Edits to a minibinder against a Caldivirga acetyltransferase

The binder covers a largely helical surface of a GCN5-related N-acetyltransferase from Caldivirga, where charged side chains lie among nonpolar ones. Every structure here is computed, and every statement about binding rests on prediction rather than measurement.

Target sequence: MVKVRKAEEKDLENVVELVVRLKRLNSEFDPLLKVRDDVYVQVKNWISGYLNNKGKLLLVAESDDGRVIGALVSEVRERLFYEPRMEGVIMDFYIMPEFRRRGIGKMMMDEAIRMLREMGAHVISAEFPAQNQISVAFYRKYGFRPMTNVYVKET

Starting binder, 86 residues: GLEKMLEELEDKAKFLFSLFAPQGVKNPEIRFNLYLVIKVEIFYQLEKKLKKAGIYSKELYEELKEILDEFLKEQYEKWEKKVDNQ

Backbone model:
């Protein structure tokens, strides 16, 4: 029914649209997450570098009619000062609202963890707006816990 | 026209509210976050429909967005009241 797989070049435009939609949603959680007017161009440039990079992992969820309905953007980063040294970071994770509550999030998360582990990551982290309680609930259910915090103050 | 476009978006919003209703029943923060997900999706669909129809302008988008924003707030308030009466 729904297939989770690595993104291919044919998917890039659809992934960019999903990531832009997520960035716009993030703007609702904090005024310092207001998107740039050229956010589409910036996301397109960013995502274009994901297909042929050994340290980066871009997954899509594809519906049975061939639509890209979910995207997960992740990469492996070195933790210079801590053990374990390699961390898989999920930076963006978005599923079209009408496709939610069907287990697709679990399918994508399971595949991301498996692949990031194969890429050398022994710890997986996720980044999301602090006020996004949907994400808090999802990641807690999946066994994630807060490790570090980023606090902001406007000047 | 524009009235039909708004009706389609309002119907989509109602569908999304009904889809999310069981998830938000016991947690008001989750209900508010789900309302934000719906709002952003509907505004995205508005922009997409206007551009596809060849009539997009920032002024028209903001005007229609305001109409949909009031509708979405009304739907969210109904959802909150329904939960409070449980």

At the start, binder helix 1 lies against target P97, E98, R100 and R101. Binder helix 2 runs from target Q133 and I134, past P97, and along the target helix bearing E17, R21, R24, L25, E28 and F29. Edits always refer to the binder, and each candidate is made from the running best and compared with it.

Candidate 1. E29Y and L36F, both in helix 2, together give a poorer predicted binder. Binder Y29 touches target Q133 as the glutamate did, while binder F36 keeps the leucine's contact with target E28 and also reaches F29. The contacts do not explain the decline, and neither edit can be blamed individually.

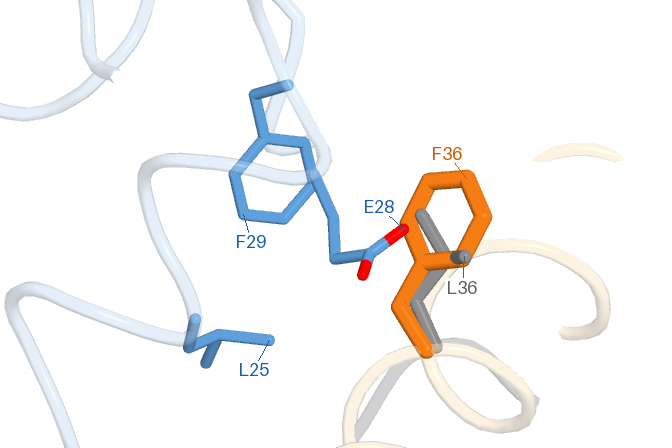
L36F near target L25, E28 and F29, with the old side chain gray, the new one orange and target residues blue. Throughout, dashed lines are the polar contacts of just the one model drawn; the text counts only contacts that most of the models share.

Candidate 2. V40S, in helix 2, underperforms badly in silico. The valine rests against target R24, L25 and E28, whereas serine reaches only L25 and hydrogen bonds to its backbone. That bond, and new contacts from binder Y44 and K48 to target E17, apparently cannot make up for the lost nonpolar bulk.

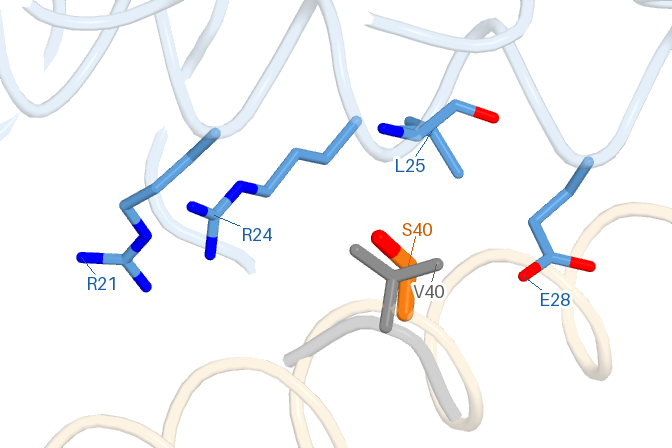
V40S with target R21, R24, L25 and E28.

Candidate 3. M5I, early in helix 1, leaves predicted binding about the same. Neither side chain keeps in touch with the target, so exchanging one nonpolar residue for another probably matters little here. The starting design remains the running best.

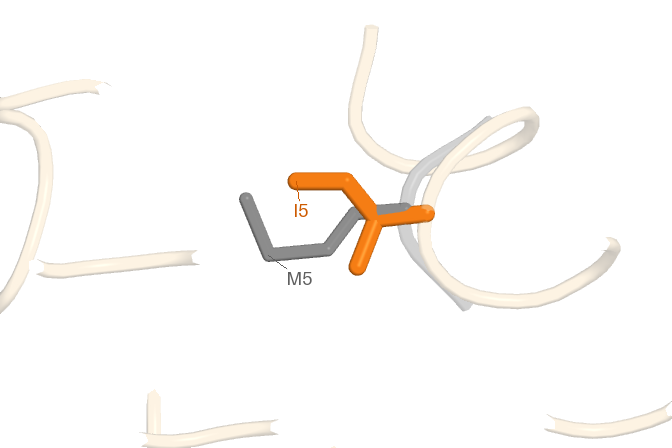
M5I, with no target residue close enough to draw.

Candidate 4. V37K, in helix 2, is expected to hurt severely. The valine sits against nonpolar target L25 and P97, and with lysine the complex can no longer be modelled reliably. A likely reason is that a long, charged side chain is costly to bury there.

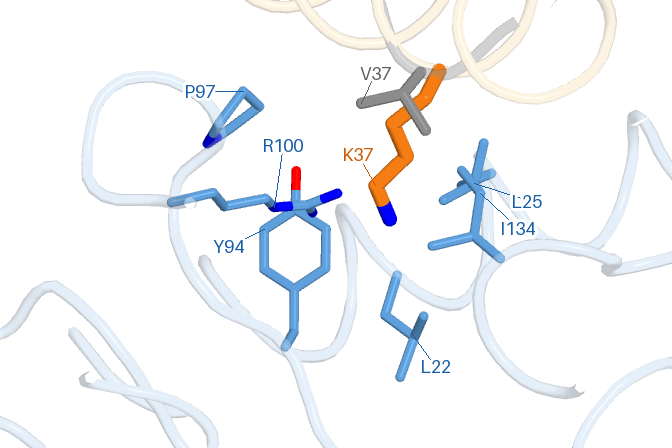
V37K laid onto the earlier design's pose, among target residues including L25, Y94, P97 and I134.

Candidate 5. With F20Y in helix 1, the prediction is essentially unchanged. Phenylalanine leans on target P97 and R100, while tyrosine instead hydrogen bonds to the backbone of P97. The trade looks roughly even, and the binder keeps F20.

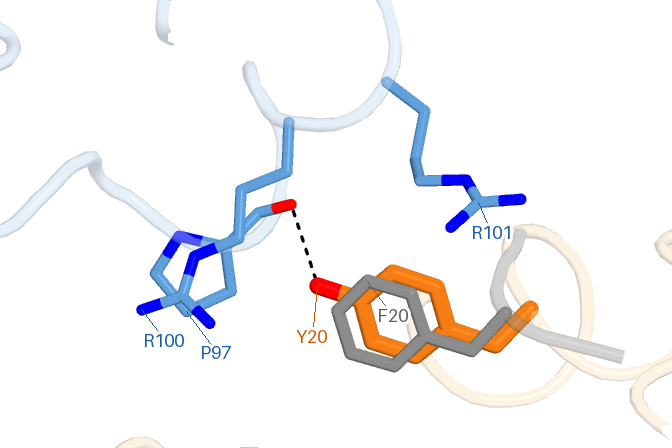
F20Y with target P97, R100 and R101.

Candidate 6. L34Y, in helix 2, makes a better predicted binder. Both side chains touch target I134, and the differences lie elsewhere: binder F15 gains target E98, binder L19 and F20 gain target R101, and binder V40 loses target R24. The larger ring may help seat helix 1 against the target. This becomes the running best.

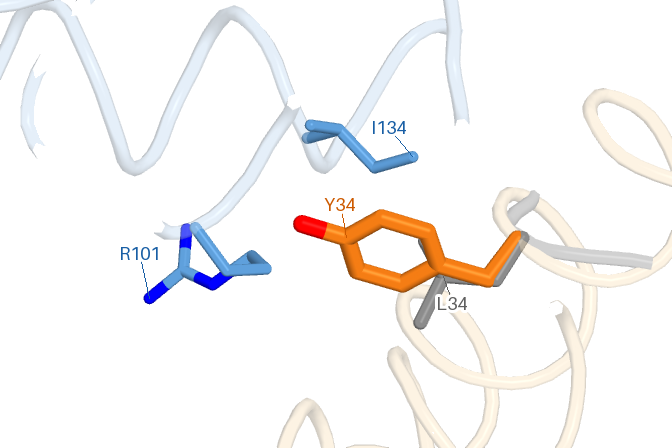
L34Y with target R101 and I134.

Candidate 7. E41D in helix 2, combined with E63K in helix 3, outperforms in silico. Like the glutamate, binder D41 forms a salt bridge with target R21, touches P97 and lies near the like charge of E98. Binder position 63 makes no lasting target contact in either form. The contacts leave the gain unexplained and cannot assign it to either edit, and both carry forward.

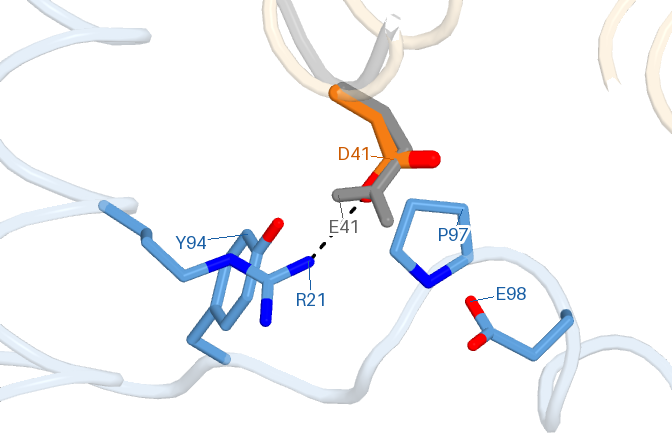
E41D with target R21, Y94, P97 and E98.

Candidate 8. E7K and D11N, in helix 1, make no appreciable difference to predicted binding. Neither position engages the target before or after. Making this part of the binder more positive seems to offer nothing, and the running best stands.

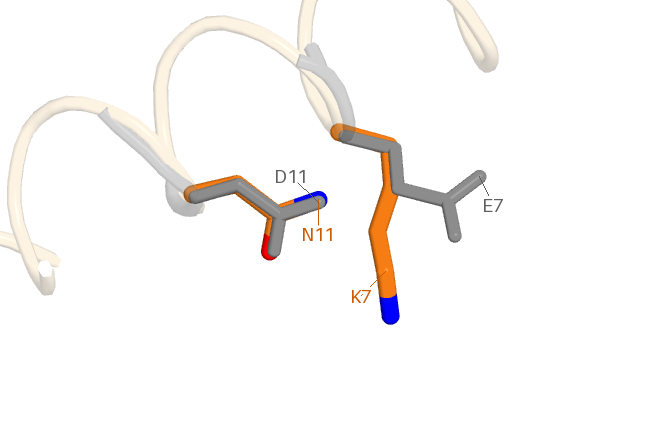
E7K and D11N, with no target residue near enough to show.

Candidate 9. Y44E, in helix 2, yields a far poorer predicted binder. The tyrosine hydrogen bonds to target E17 and lies against both E17 and R21, but the glutamate variant has no dependable modelled placement. Plausibly, the edit both removes a broad contact surface and puts a negative charge near target E17.

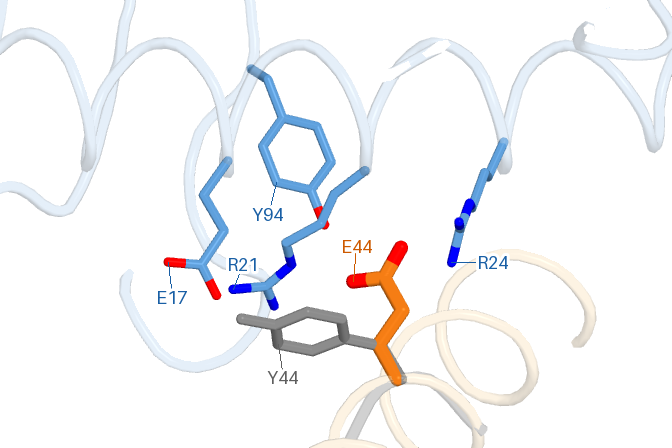
Y44E laid onto the earlier design's pose, with target E17, R21, R24 and Y94.

Candidate 10. Q45D, in helix 2, is expected to help. Glutamine only grazes target R21, whereas aspartate forms a salt bridge with it, the likely source of the gain. Binder Y44 also picks up target V20 and R24 while losing its hydrogen bond to E17, and binder K48 comes near the like charge of target R21. The running best now includes D45.

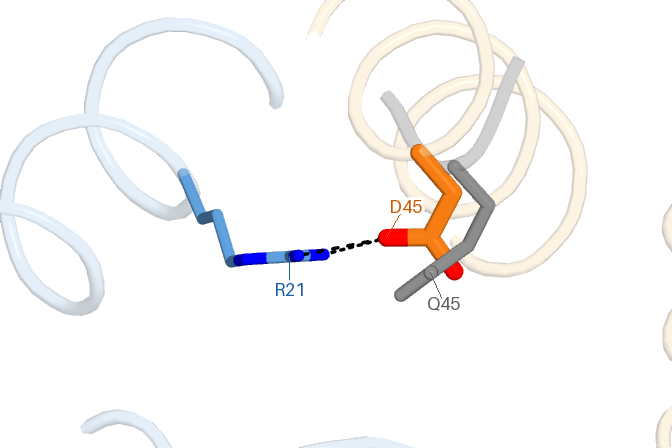
Q45D with target R21.

Candidate 11. D45H and E47K, both in helix 2, underperform by a wide margin in silico. Histidine merely brushes target R21 and lysine has no stable target contact, so the salt bridges to target R21 and R24 disappear. Binder Y44 also loses target V20 and R24, and binder I30 loses target I134. Removing acids that face arginines is a plausible cause, though each edit's share is unknown.

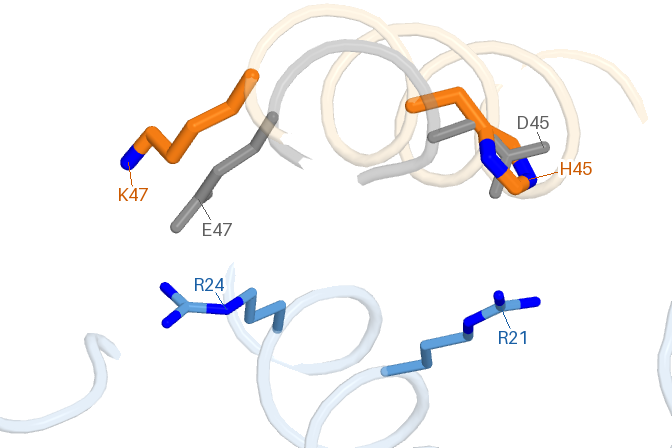
D45H and E47K with target R21 and R24.

Candidate 12. Pairing N33E with V40I in helix 2 produces a poorer predicted binder. Binder E33 retains the asparagine's contacts with target F29 and I134 and its hydrogen bonds to the backbone of target Q133 and I134, and now also presses against N132 and Q133. Binder I40 touches the same residues as valine, while binder L36 loses target F29. Either the new charge or the added bulk could be responsible.

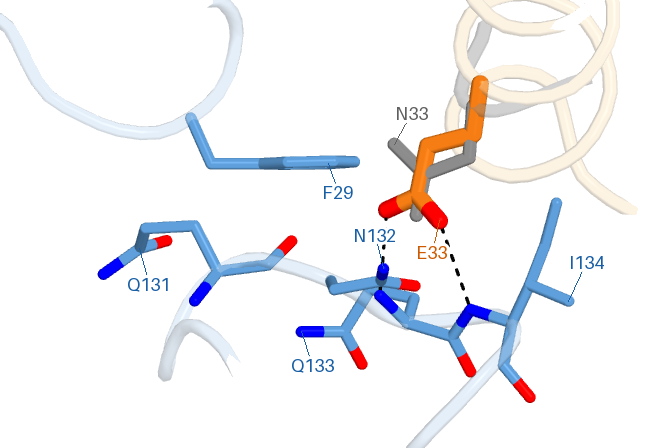
N33E with target F29, Q131, N132, Q133 and I134.

Candidate 13. L19P and F20L, neighbors in helix 1, are together expected to hurt. Binder position 19 lets go of target E98 and R101, and position 20 of target P97, R100 and R101. Binder Q23 and I30 also lose target R101 and I134, respectively. Proline may distort the helix, and leucine may lack the ring's reach, but the pair does not separate these effects.

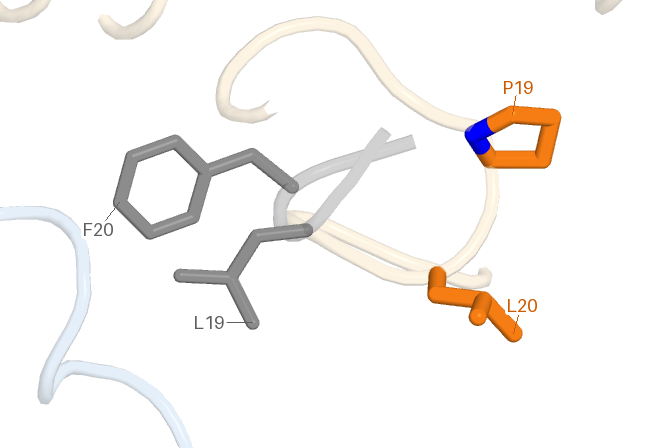
L19P and F20L, with the old binder laid onto the new pose and no target residue close enough to draw.

Candidate 14. L16D, in helix 1, underperforms in silico. Leucine nestles against target P97 and E98, while aspartate gives up that fit and brings a like charge near E98. Binder F15, L19 and F20 also lose contact with target E98, R101 and P97, respectively, suggesting that repulsion and lost nonpolar surface loosen this helix's hold.

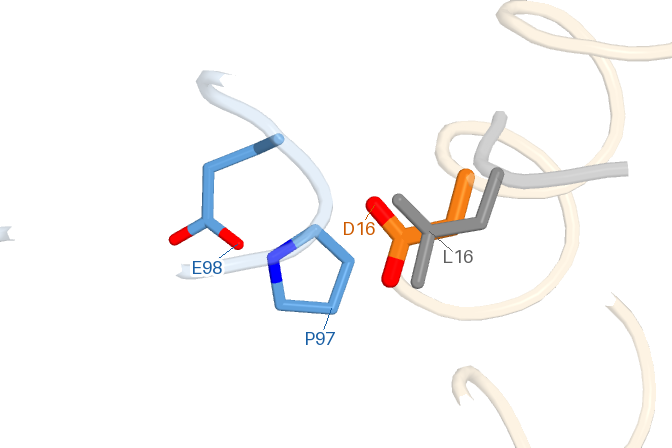
L16D with target P97 and E98.

Candidate 15. F15L, in helix 1, is neither a better nor a poorer predicted binder to any clear degree. The ring touches target E98 and the leucine does not, so this contact appears dispensable. The running best retains F15.

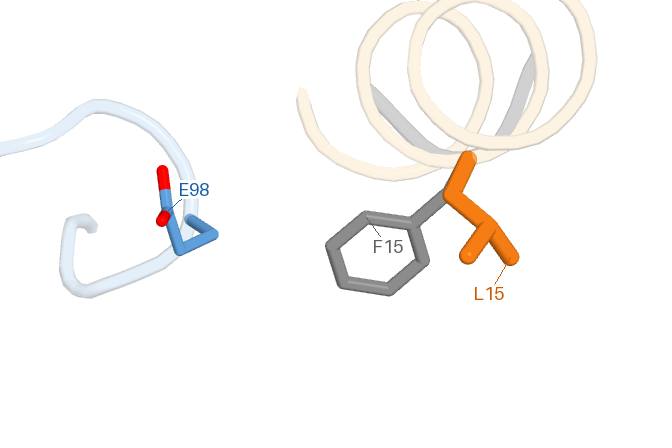
F15L with target E98.

Candidate 16. V40F, in helix 2, is expected to hurt binding. The ring meets target R24, L25 and E28 as valine does, but binder V37 loses target L25 and binder K39 loses its salt bridge to target E28. Alongside the serine and isoleucine results, this suggests a space suited to valine, where extra bulk may push neighbors away.

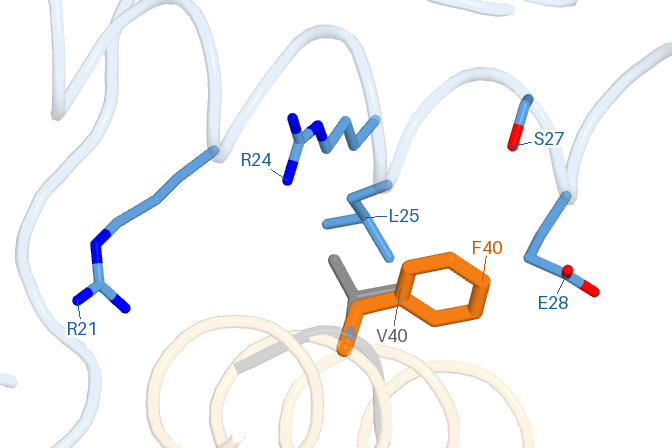
V40F with target R21, R24, L25, S27 and E28.

Candidate 17. E47D, in helix 2, performs about the same in silico. The shorter acid no longer forms the salt bridge with target R24, so that bridge seems to contribute little. Its loss alone is thus unlikely to explain candidate 11, where the charge was reversed and binder D45 was also replaced.

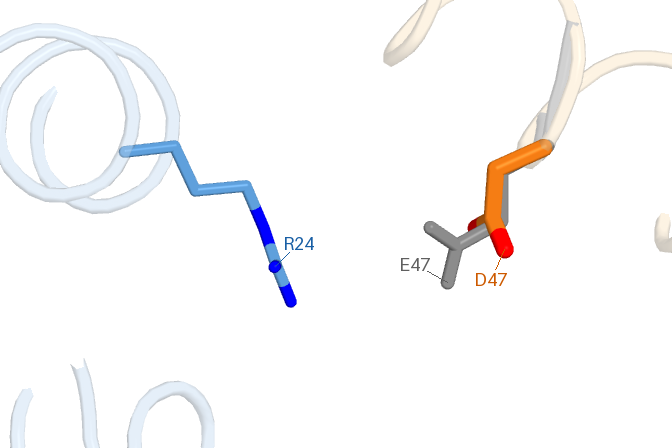
E47D with target R24.

The best design overall is candidate 10, carrying L34Y, E41D, Q45D and E63K. It is a far better predicted binder than the start, and its interface is modelled with confidence.

Final sequence: GLEKMLEELEDKAKFLFSLFAPQGVKNPEIRFNYYLVIKVDIFYDLEKKLKKAGIYSKELYEKLKEILDEFLKEQYEKWEKKVDNQ

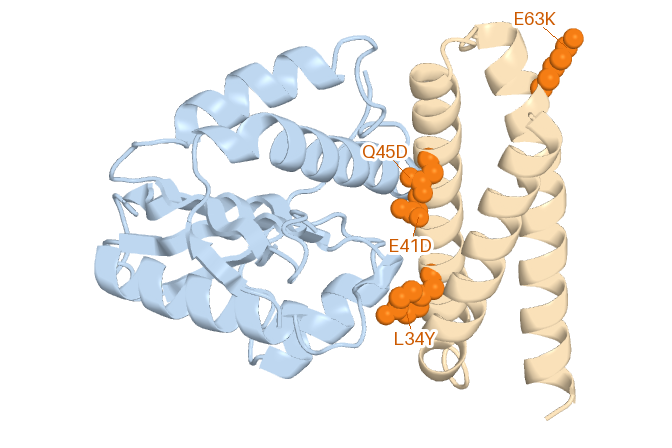
The whole final complex, with the target pale blue, the binder pale orange and side chains that differ from the start as orange spheres.

Against this target, the predictions favor a compact nonpolar center on binder helix 2: V37 against target L25 and P97, and V40 against target R24, L25 and E28. Aromatic side chains flank it, with binder Y34 beside target I134 and binder Y44 across target E17, V20, R21 and R24. Target R21 favors acidic partners, supplied by binder D41 and D45, with the direct evidence at position 45. On binder helix 1, the predictions favor nonpolar L16 against target P97 and E98, and accept either phenylalanine or tyrosine at position 20. Binder positions 5, 7, 11, 15 and 47 tolerate some variation.

The predictions argue against lysine at binder position 37, acids at 16 or 44, and either serine or a bulky ring at 40. They also disfavor the pairs E29Y with L36F, N33E with V40I, L19P with F20L, and especially D45H with E47K, which strips acids from beside the target's arginines.